Designing a minibinder against a DUF1987 domain-containing protein

The starting design is a 76-residue minibinder that lays its second helix against a DUF1987 domain-containing protein from Carboxylicivirga, with its first helix and nearby loops adding contacts. The structures and binding effects described here are computed, not measured, and may be mistaken.

Target sequence, possibly one domain of the full protein: MKPLVKEATPKTPYLNFNATNGYFQIAGKSIPENPHNLFDPILEWLDDYTSNPLPETKVDIKLEYFNTSSSVFLLSVLKKLKALYKEGYETNICWYCDKKDDDMIEAGEDYQSIIDIPIKIIEV

Starting binder sequence: RRPLTMKEALDLAEEMIRQAFDGFNVVQEGGIFHVWSKELEIEDDVVELLMRDLKREGIRHRVDVKSARYLTVEVL

Predicted structure:
Amino acid sequence: MKPLVKEATPKTPYLNFNATNGYFQIAGKSIPENPHNLFDPILEWLDDYTSNPLPETKVDIKLEYFNTSSSVFLLSVLKKLKALYKEGYETNICWYCDKKDDDMIEAGEDYQSIIDIPIKIIEV
Amino acid sequence: RRPLTMKEALDLAEEMIRQAFDGFNVVQEGGIFHVWSKELEIEDDVVELLMRDLKREGIRHRVDVKSARYLTVEVL
């Protein structure tokens, strides 16, 4: 699989999804004007990866903030990772947030509760 | 952080609802948002996520899922 790599913009996050080492990163701000242009490629890439995944997958989510459309699409991303976890593959998801940003901490906890698989909240 | 006015709460809630239920019809009547689709079904986890997001923004609300394709969100 080719890696999914996109540079950050003021409205869209940095993406680095690598099937060779099983490391995925989403970082920055997510307030896309067209969320389908941002998220559909991610969801399609994940469908391909999860059809023949590595034994271990590591995901770092380092979002500074995001809007509601991104929130819903991120839920879809996490549901694909939940499917991977449920099939018995090691799936390590880390949610990074500023320790002073109560809203982002709470958002991570909300995803943790809704998805009901291990998500590690890392306050930095 | 100061409380939102009713107008501010309604404006923000509408934006959030339209973003959460992309592709649905949305009409507001008297502080109640009617959200429906002929083709798309409501996902329960999306509803739960929206309710948590609304709460985080300080928007008091009541959600009523009327059918598989229709819900209401009342801003209180």
């Amino acid at each position: 699989m080719k890696p999914l790599v996109k540079e950050a913009t003021p409205k869209t996050p940095y993406l680095n999804f690598n099937a060779t080492n099983g490391y995925f990163q989403i970082a920055g701000k997510s307030i896309p004007e067209n969320p389908h242009n941002l998220f559909d490629p991610i969801l399609e890439w994940l469908d391909d990866y999860t059809s023949n995944p590595l034994p271990e997958t590591k995901v770092d989510i380092k979002l500074e903030y995001f809007n509601t459309s991104s929130s819903v699409f991120l839920l879809s991303v996490l549901k694909k990772l939940k499917a991977l976890y449920k099939e018995g593959y090691e799936t390590n998801i880390c949610w990074y947030c500023d320790k002073k940003d109560d809203d982002m901490i709470e958002a991570g906890e909300d995803y943790q509760s809704i998805i009901d698989i291990p998500i590690k909240i890392i306050e930095v | 952080r100061r409380p939102l006015t009713m107008k501010e709460a309604l404006d923000l809630a509408e934006e959030m609802i339209r973003q959460a239920f992309d592709g649905f019809n949305v009409v507001q009547e008297g502080g109640i948002f009617h959200v429906w689709s002929k083709e798309l079904e409501i996902e329960d986890d999306v509803v739960e996520l929206l309710m948590r997001d609304l709460k985080r923004e300080g928007i008091r609300h009541r959600v009523d899922v009327k059918s598989a394709r229709y819900l209401t969100v009342e801003v209180l």

On the binder's second helix, Leu49 nestles among the target's Ser71, Val72, Leu75, Tyr111 and Ile114, flanked by the binder's Val46 and Glu48. The binder's Arg52 and Arg56 face an acidic stretch of the target that includes Glu106 and Asp110, while its Glu43 and Asp45 pair with the target's Lys79. Each mutant is compared with the baseline, the best design so far, which at first is the starting design.

1. Does changing glycine 31 to aspartate undermine what the baseline does well against the target? No, it is predicted to keep pace. Position 31 lies in a binder loop, and neither residue makes lasting contact with the target, so the added charge has no evident partner. The mutation is not kept.

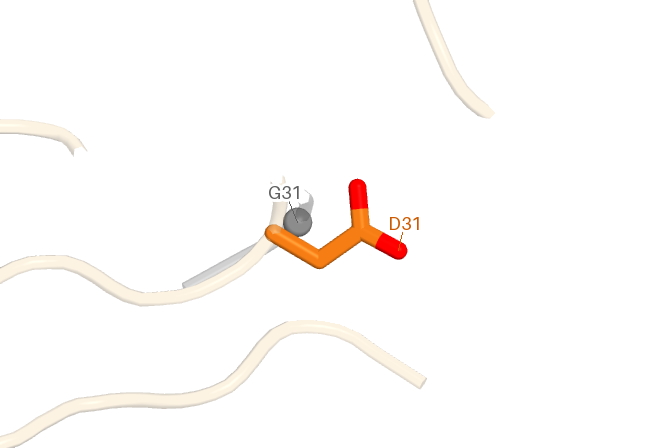
Glycine 31 to aspartate, with no target residue near enough to draw; close-ups show the old side chain in gray, the new in orange and target residues in blue. Each close-up shows one of several predicted models, with close polar atoms joined by dashes; only those that persist from model to model count as bonds in the text.

2. Is binding damaged by changing glutamate 43 to valine and arginine 56 to asparagine? It is; predicted binding suffers badly. In the baseline, the loop residue Glu43 forms a salt bridge with the target's Lys79. Arg56, on the second helix, lies along the target's Asp103, Glu106 and Ala107 and pairs with Glu106 and Asp110. The mutant cannot be placed reliably on the target, so its contacts are unknown. Removing complementary charges at both ends of the helix is a plausible cause, though neither mutation can be blamed alone. Both are dropped.

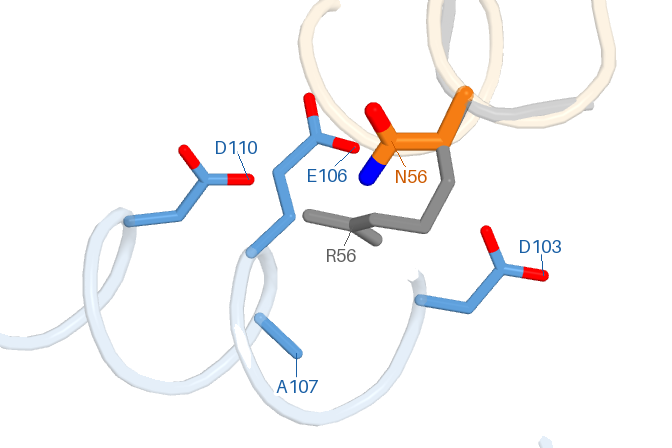
Arginine 56 to asparagine, overlaid on the earlier design's pose beside the target's Asp103, Glu106, Ala107 and Asp110.

3. Would changing glutamine 19 to glutamate and aspartate 22 to glutamate hurt the binder's grip? No, predicted binding holds steady. On the first helix, Glu19 still rests against the target's Thr68 and Ser69, but hydrogen-bonds only to the backbone of Ser69, where Gln19 reached both. In the following loop, Glu22 keeps the hydrogen bond that Asp22 made to the target's His36 and also leans against that residue. Elsewhere, the binder's Val46 leaves the target's Val72, and Arg56 loses its salt bridge to Glu106. Gains and losses may cancel, and the baseline stands.

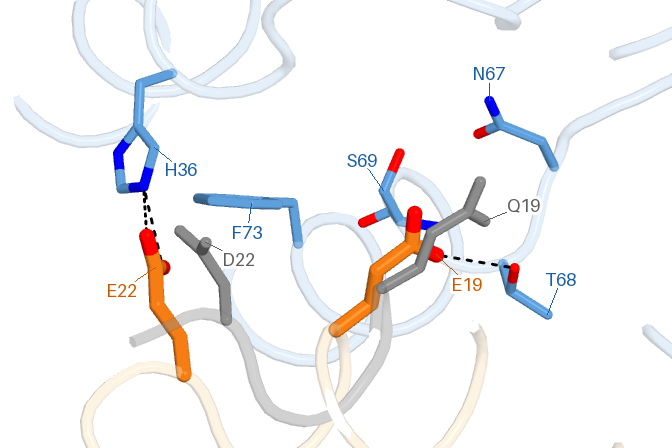
Glutamine 19 to glutamate and aspartate 22 to glutamate, with the target's His36, Asn67, Thr68, Ser69 and Phe73.

4. Would changing aspartate 22 to glutamate and glutamate 57 to lysine tighten or loosen the grip? Tighten it, by prediction. The longer Glu22 again adds packing to its hydrogen bond with the target's His36. Position 57, on the second helix, has no persistent target contact before or after, although a positive charge might suit the acidic surface facing that helix. The credit cannot be divided, and both mutations enter the baseline.

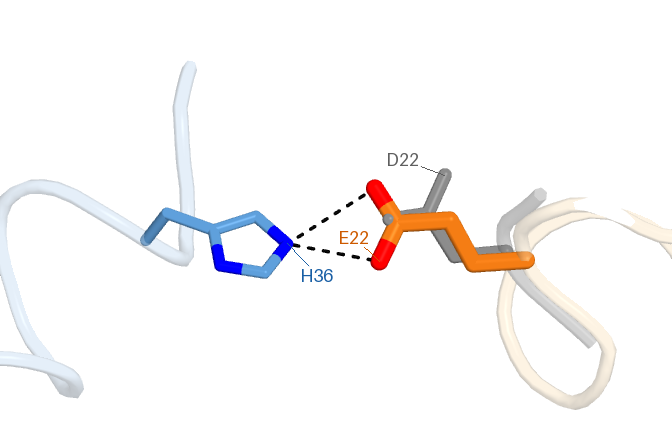
Aspartate 22 to glutamate, beside the target's His36.

5. Is changing aspartate 45 to leucine likely to hurt the interaction? Yes, it is predicted to hurt. Asp45, early in the second helix, touches the target's Leu75 and forms a salt bridge with Lys79. Leu45 gives up both and settles against the target's Ile114. That hydrophobic contact apparently does not repay what is lost, so aspartate stays.

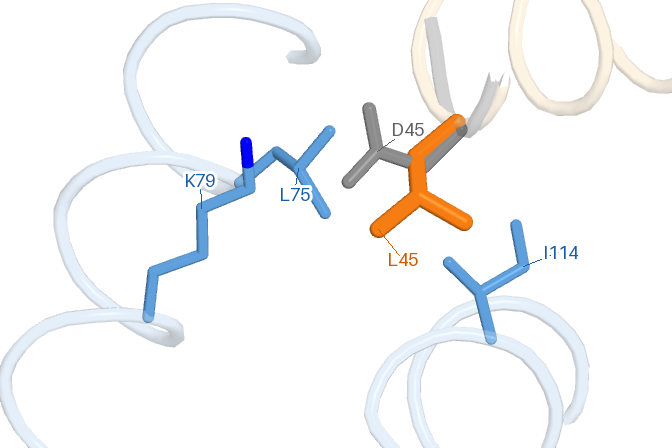
Aspartate 45 to leucine, with the target's Leu75, Lys79 and Ile114.

6. Does changing alanine 20 to serine and aspartate 53 to glutamate undermine the baseline? No, the mutant is expected to match it. Ser20, on the first helix, only grazes the target's Thr68 and Val72, as alanine did. Glu53, on the second, preserves the hydrogen bond to the target's Ser71. The binder's Asp45 gains packing against Lys79, while Val46 loses touch with Val72. A level result could mean neutral mutations or opposing ones, and neither is carried forward.

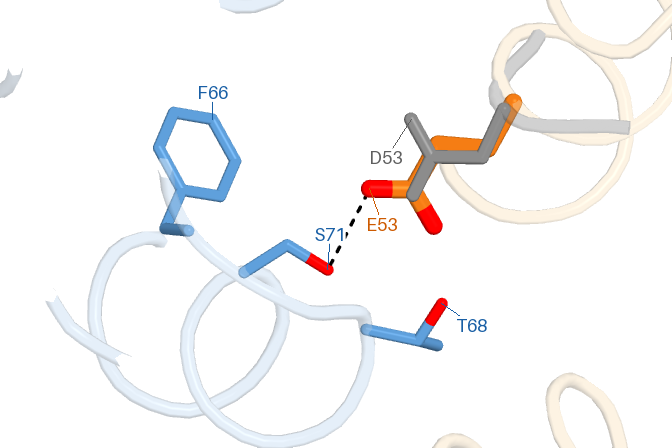
Aspartate 53 to glutamate, with the target's Phe66, Thr68 and Ser71.

7. Does binding suffer on changing glutamate 43 to leucine and arginine 52 to aspartate? It does, and the predicted loss is large. Leu43 merely brushes the target's Lys79, with no salt bridge. Arg52, in the second helix, paired with the target's Asp110 and hydrogen-bonded to Ser113; Asp52 does neither and puts a negative charge against Asp110. The binder's Arg56 also loses its pairing with Glu106. Repulsion and broken salt bridges probably combine, in unknown proportions. The baseline is unchanged.

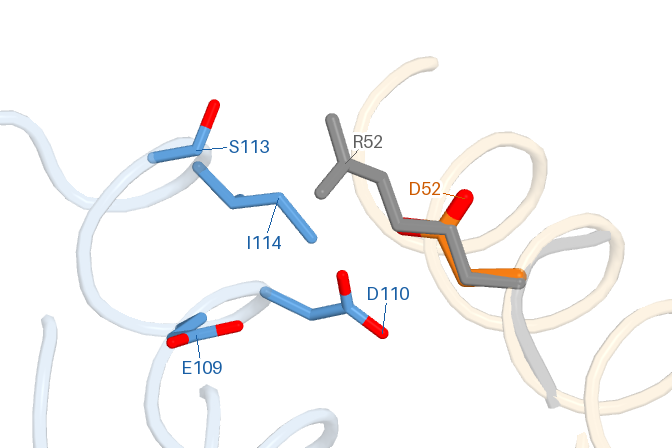
Arginine 52 to aspartate, with the target's Glu109, Asp110, Ser113 and Ile114.

8. Would changing glutamate 22 to leucine hurt the binder's grip? No, it is predicted to improve it. The loop residue leaves the target's His36 and packs against Phe73 instead. The binder's Gln19 gains contact with the target's Asn67, although Asp53 loses its hydrogen bond to Ser71. Covering an aromatic ring with a nonpolar side chain seems worth more here than a hydrogen bond that water could also supply. Leu22 joins the baseline.

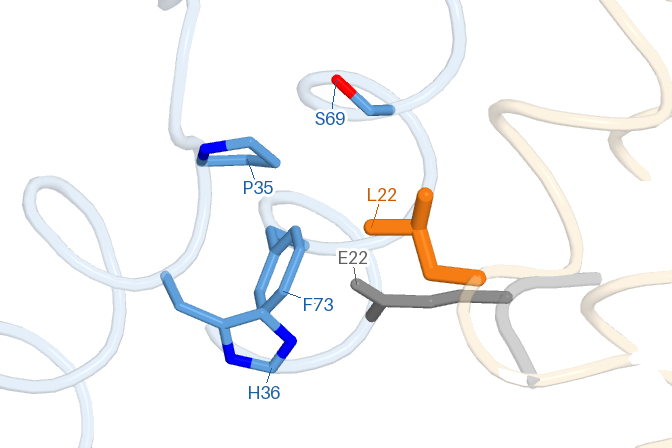
Glutamate 22 to leucine, with the target's Pro35, His36, Ser69 and Phe73.

9. Would changing glutamate 43 to glutamine and glutamate 48 to asparagine tighten or loosen the grip? Loosen it, according to the prediction. Gln43 still reaches the target's Lys79, but through a neutral hydrogen bond in place of a salt bridge. Asn48, on the second helix, touches the target's Ile114 as Glu48 did. The lost charge pair is the more visible explanation, though an effect at position 48 cannot be excluded. Both glutamates stay.

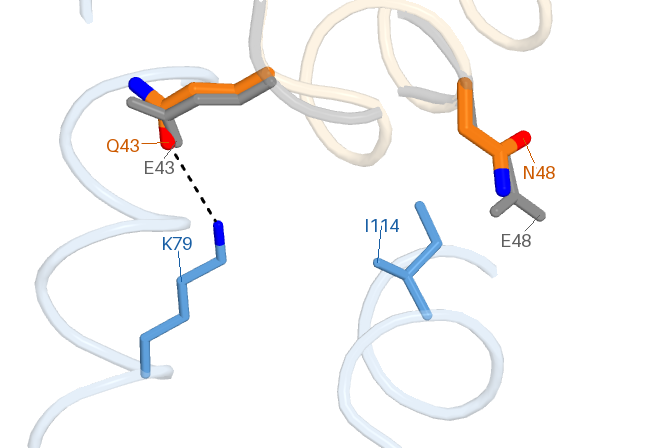
Glutamate 43 to glutamine and glutamate 48 to asparagine, with the target's Lys79 and Ile114.

10. Is changing lysine 38 to aspartate likely to hurt the interaction? No, the modelled interaction stays about the same. This binder loop position does not engage the target with either side chain, which probably explains why even a charge reversal is tolerated. Lys38 remains.

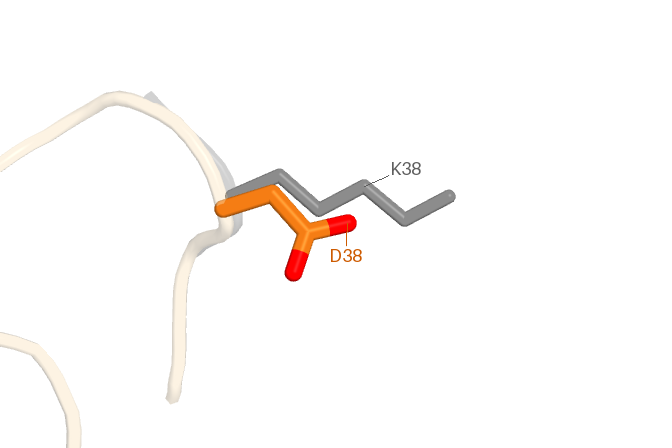
Lysine 38 to aspartate, with no target residue close enough to be shown.

11. Does changing leucine 22 to aspartate undermine the baseline? Yes, it is predicted to set it back. Restoring the starting residue recovers the hydrogen bond to the target's His36 but gives up the packing against Phe73. Both acidic residues have now fared worse than leucine in direct comparisons, which supports a preference for nonpolar contact here. Leu22 is retained.

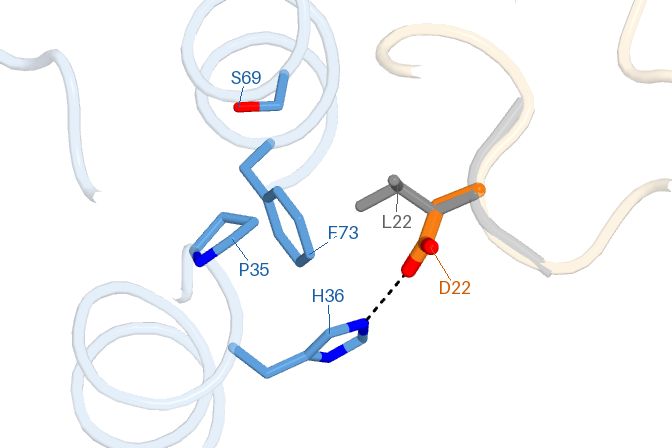
Leucine 22 to aspartate, with the target's Pro35, His36, Ser69 and Phe73.

12. Is binding damaged by changing leucine 22 to isoleucine? It isn't; predicted binding is stable. Ile22 makes only light contact with the target's Pro35, His36, Ser69 and Phe73, where leucine rested squarely on Phe73. Nonpolar bulk in this spot may therefore matter more than an exact fit to the ring. With nothing gained, leucine stays.

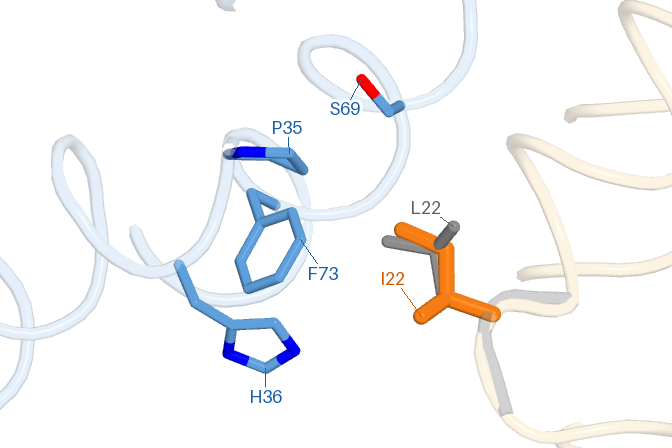
Leucine 22 to isoleucine, with the target's Pro35, His36, Ser69 and Phe73.

13. Would changing leucine 22 to phenylalanine and arginine 52 to lysine hurt the binder's grip? Yes, it is predicted to weaken binding greatly. Phe22 sits against the target's His36 instead of Phe73. Lys52 still lies along the target's Asp110 and Ile114, but loses arginine's salt bridge to Asp110 and hydrogen bond to Ser113. The binder's Asp53 regains its bond to Ser71, without rescuing the mutant. Arginine's broad guanidinium group can bridge neighboring partners in a way lysine's amine may not, but the bulkier Phe22 could share the blame. Neither mutation is kept.

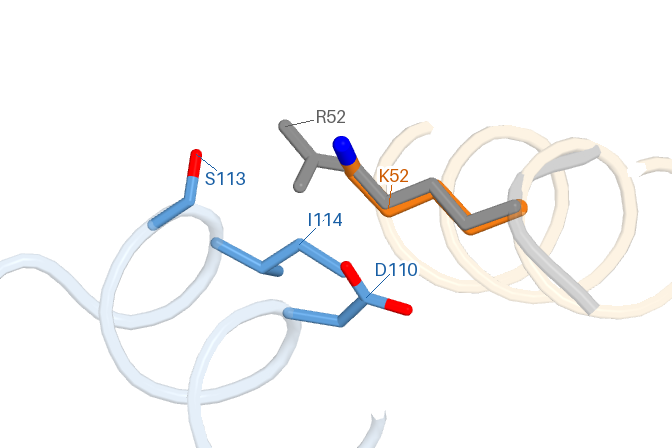
Arginine 52 to lysine, with the target's Asp110, Ser113 and Ile114.

14. Would changing aspartate 53 to glutamate, on its own, tighten or loosen the grip? It is expected to tighten it. In this baseline, Asp53 sits near the like charge of the target's Asp110 and lacks its earlier bond to Ser71. Glu53 hydrogen-bonds to both Thr68 and Ser71 of the target. The extra methylene appears to carry the carboxylate toward these hydroxyl-bearing residues and ease the repulsion. The mutation was level when combined with Ser20 on an earlier baseline, so context may matter. Glu53 is carried forward.

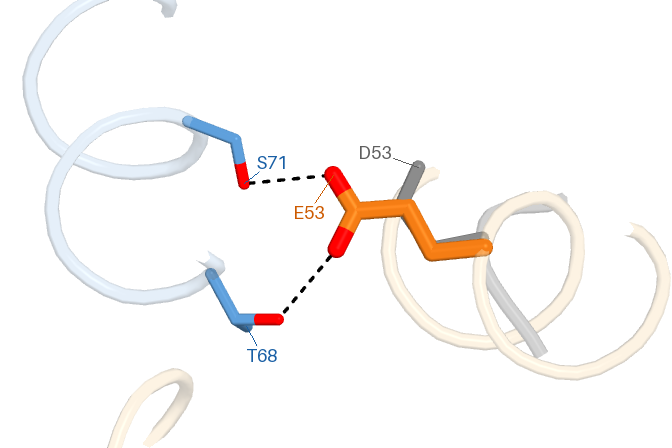
Aspartate 53 to glutamate, with the target's Thr68 and Ser71.

15. Is changing arginine 56 to lysine likely to hurt the interaction? Yes, predicted binding weakens. Lys56 keeps the salt bridge to the target's Asp110 and still touches Glu106, but no longer pairs with it or lies against Asp103 and Ala107. The binder's Gln19 also loses contact with Asn67. Since the charge is unchanged, arginine's reach and flat, forked tip are probably what suit this acidic patch. Arg56 stays.

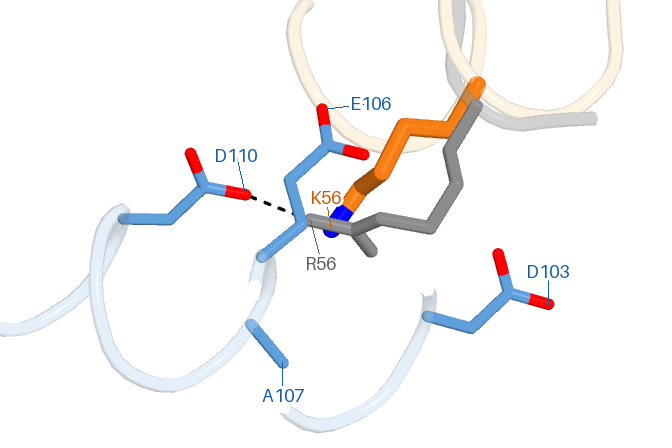
Arginine 56 to lysine, with the target's Asp103, Glu106, Ala107 and Asp110.

16. Does changing glutamine 19 to glutamate, on its own, undermine the baseline? No, it keeps pace in the prediction. Like glutamine, Glu19 lies against the target's Asn67, Thr68 and Ser69 and hydrogen-bonds to the backbone of the latter two. The side chains are similar in shape and both accept hydrogen bonds, which seems to matter more than charge. Gln19 remains.

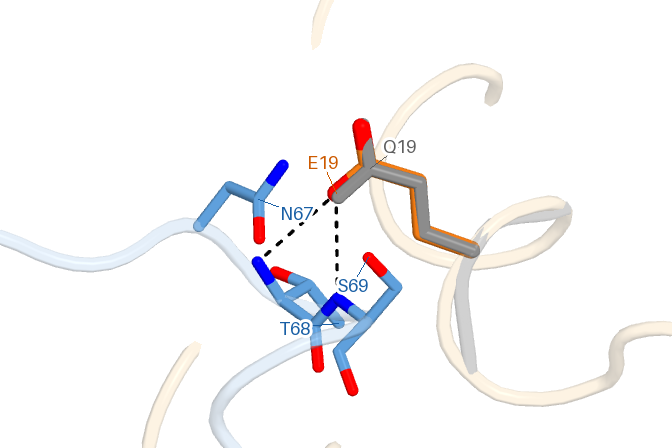
Glutamine 19 to glutamate, with the target's Asn67, Thr68 and Ser69.

17. Is binding damaged by changing alanine 20 to serine, on its own? It is; predicted binding suffers. Both residues only skim the target's Thr68 and Val72, so their own contacts do not explain the result. Elsewhere, the binder's Gln19 loses contact with Asn67, and Glu53 loses its hydrogen bond to Thr68, suggesting a small shift in fit. Such a cost could have masked a benefit from Glu53 in mutant 6, although that baseline was different. Ala20 stays.

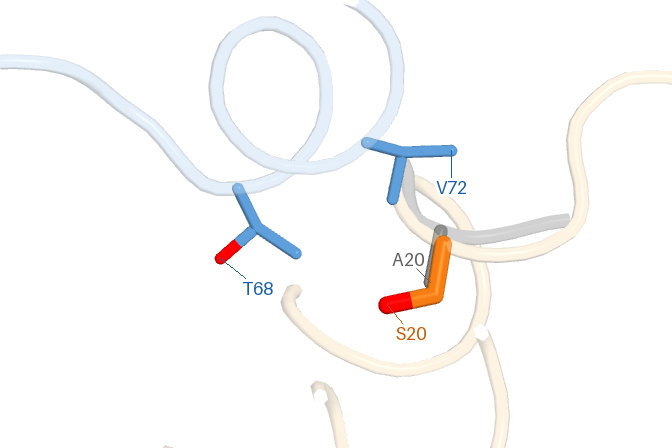
Alanine 20 to serine, with the target's Thr68 and Val72.

The best design overall is mutant 14, which differs from the start by aspartate 22 to leucine, aspartate 53 to glutamate and glutamate 57 to lysine. It is predicted to bind far better than the starting design, and its interface is modelled with confidence.

Final binder sequence: RRPLTMKEALDLAEEMIRQAFLGFNVVQEGGIFHVWSKELEIEDDVVELLMRELKRKGIRHRVDVKSARYLTVEVL

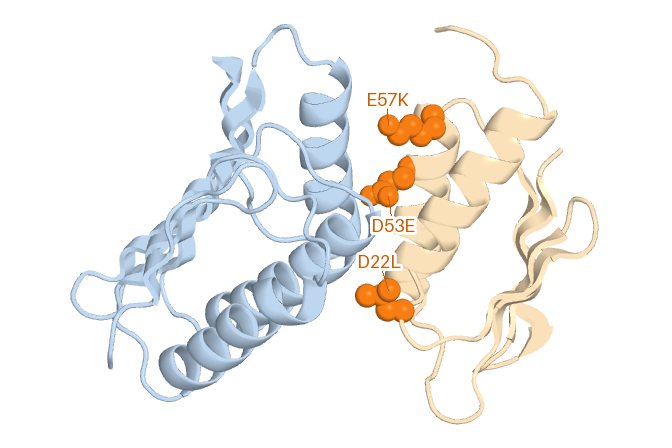
The final complex, with the target in pale blue, the binder in pale orange and the side chains that differ from the start as orange spheres.

For this target, the predictions favor a helix with a nonpolar center and matched charges on either side. The binder's Leu49 and Val46 cover the patch around the target's Val72, Leu75, Tyr111 and Ile114, though neither was varied. Facing the target's Glu106 and Asp110, arginine is favored over lysine at binder position 56, and probably at 52, which was changed only alongside other mutations. Facing the target's Lys79, aspartate is favored at 45, and glutamate probably at 43, with the same reservation.

The predictions also favor leucine or isoleucine at binder position 22, near the target's Phe73, and glutamate at 53, reaching the target's Thr68 and Ser71. Position 19 accepts glutamine or glutamate against the target's backbone, and position 20 does better with alanine than serine. The changes at 31 and 38 make little difference, and the value of Lys57 alone is unresolved. The things to avoid are an acidic residue at 22, a short acidic side chain close to the target's Asp110, and neutral replacements for the residues that form the salt bridges.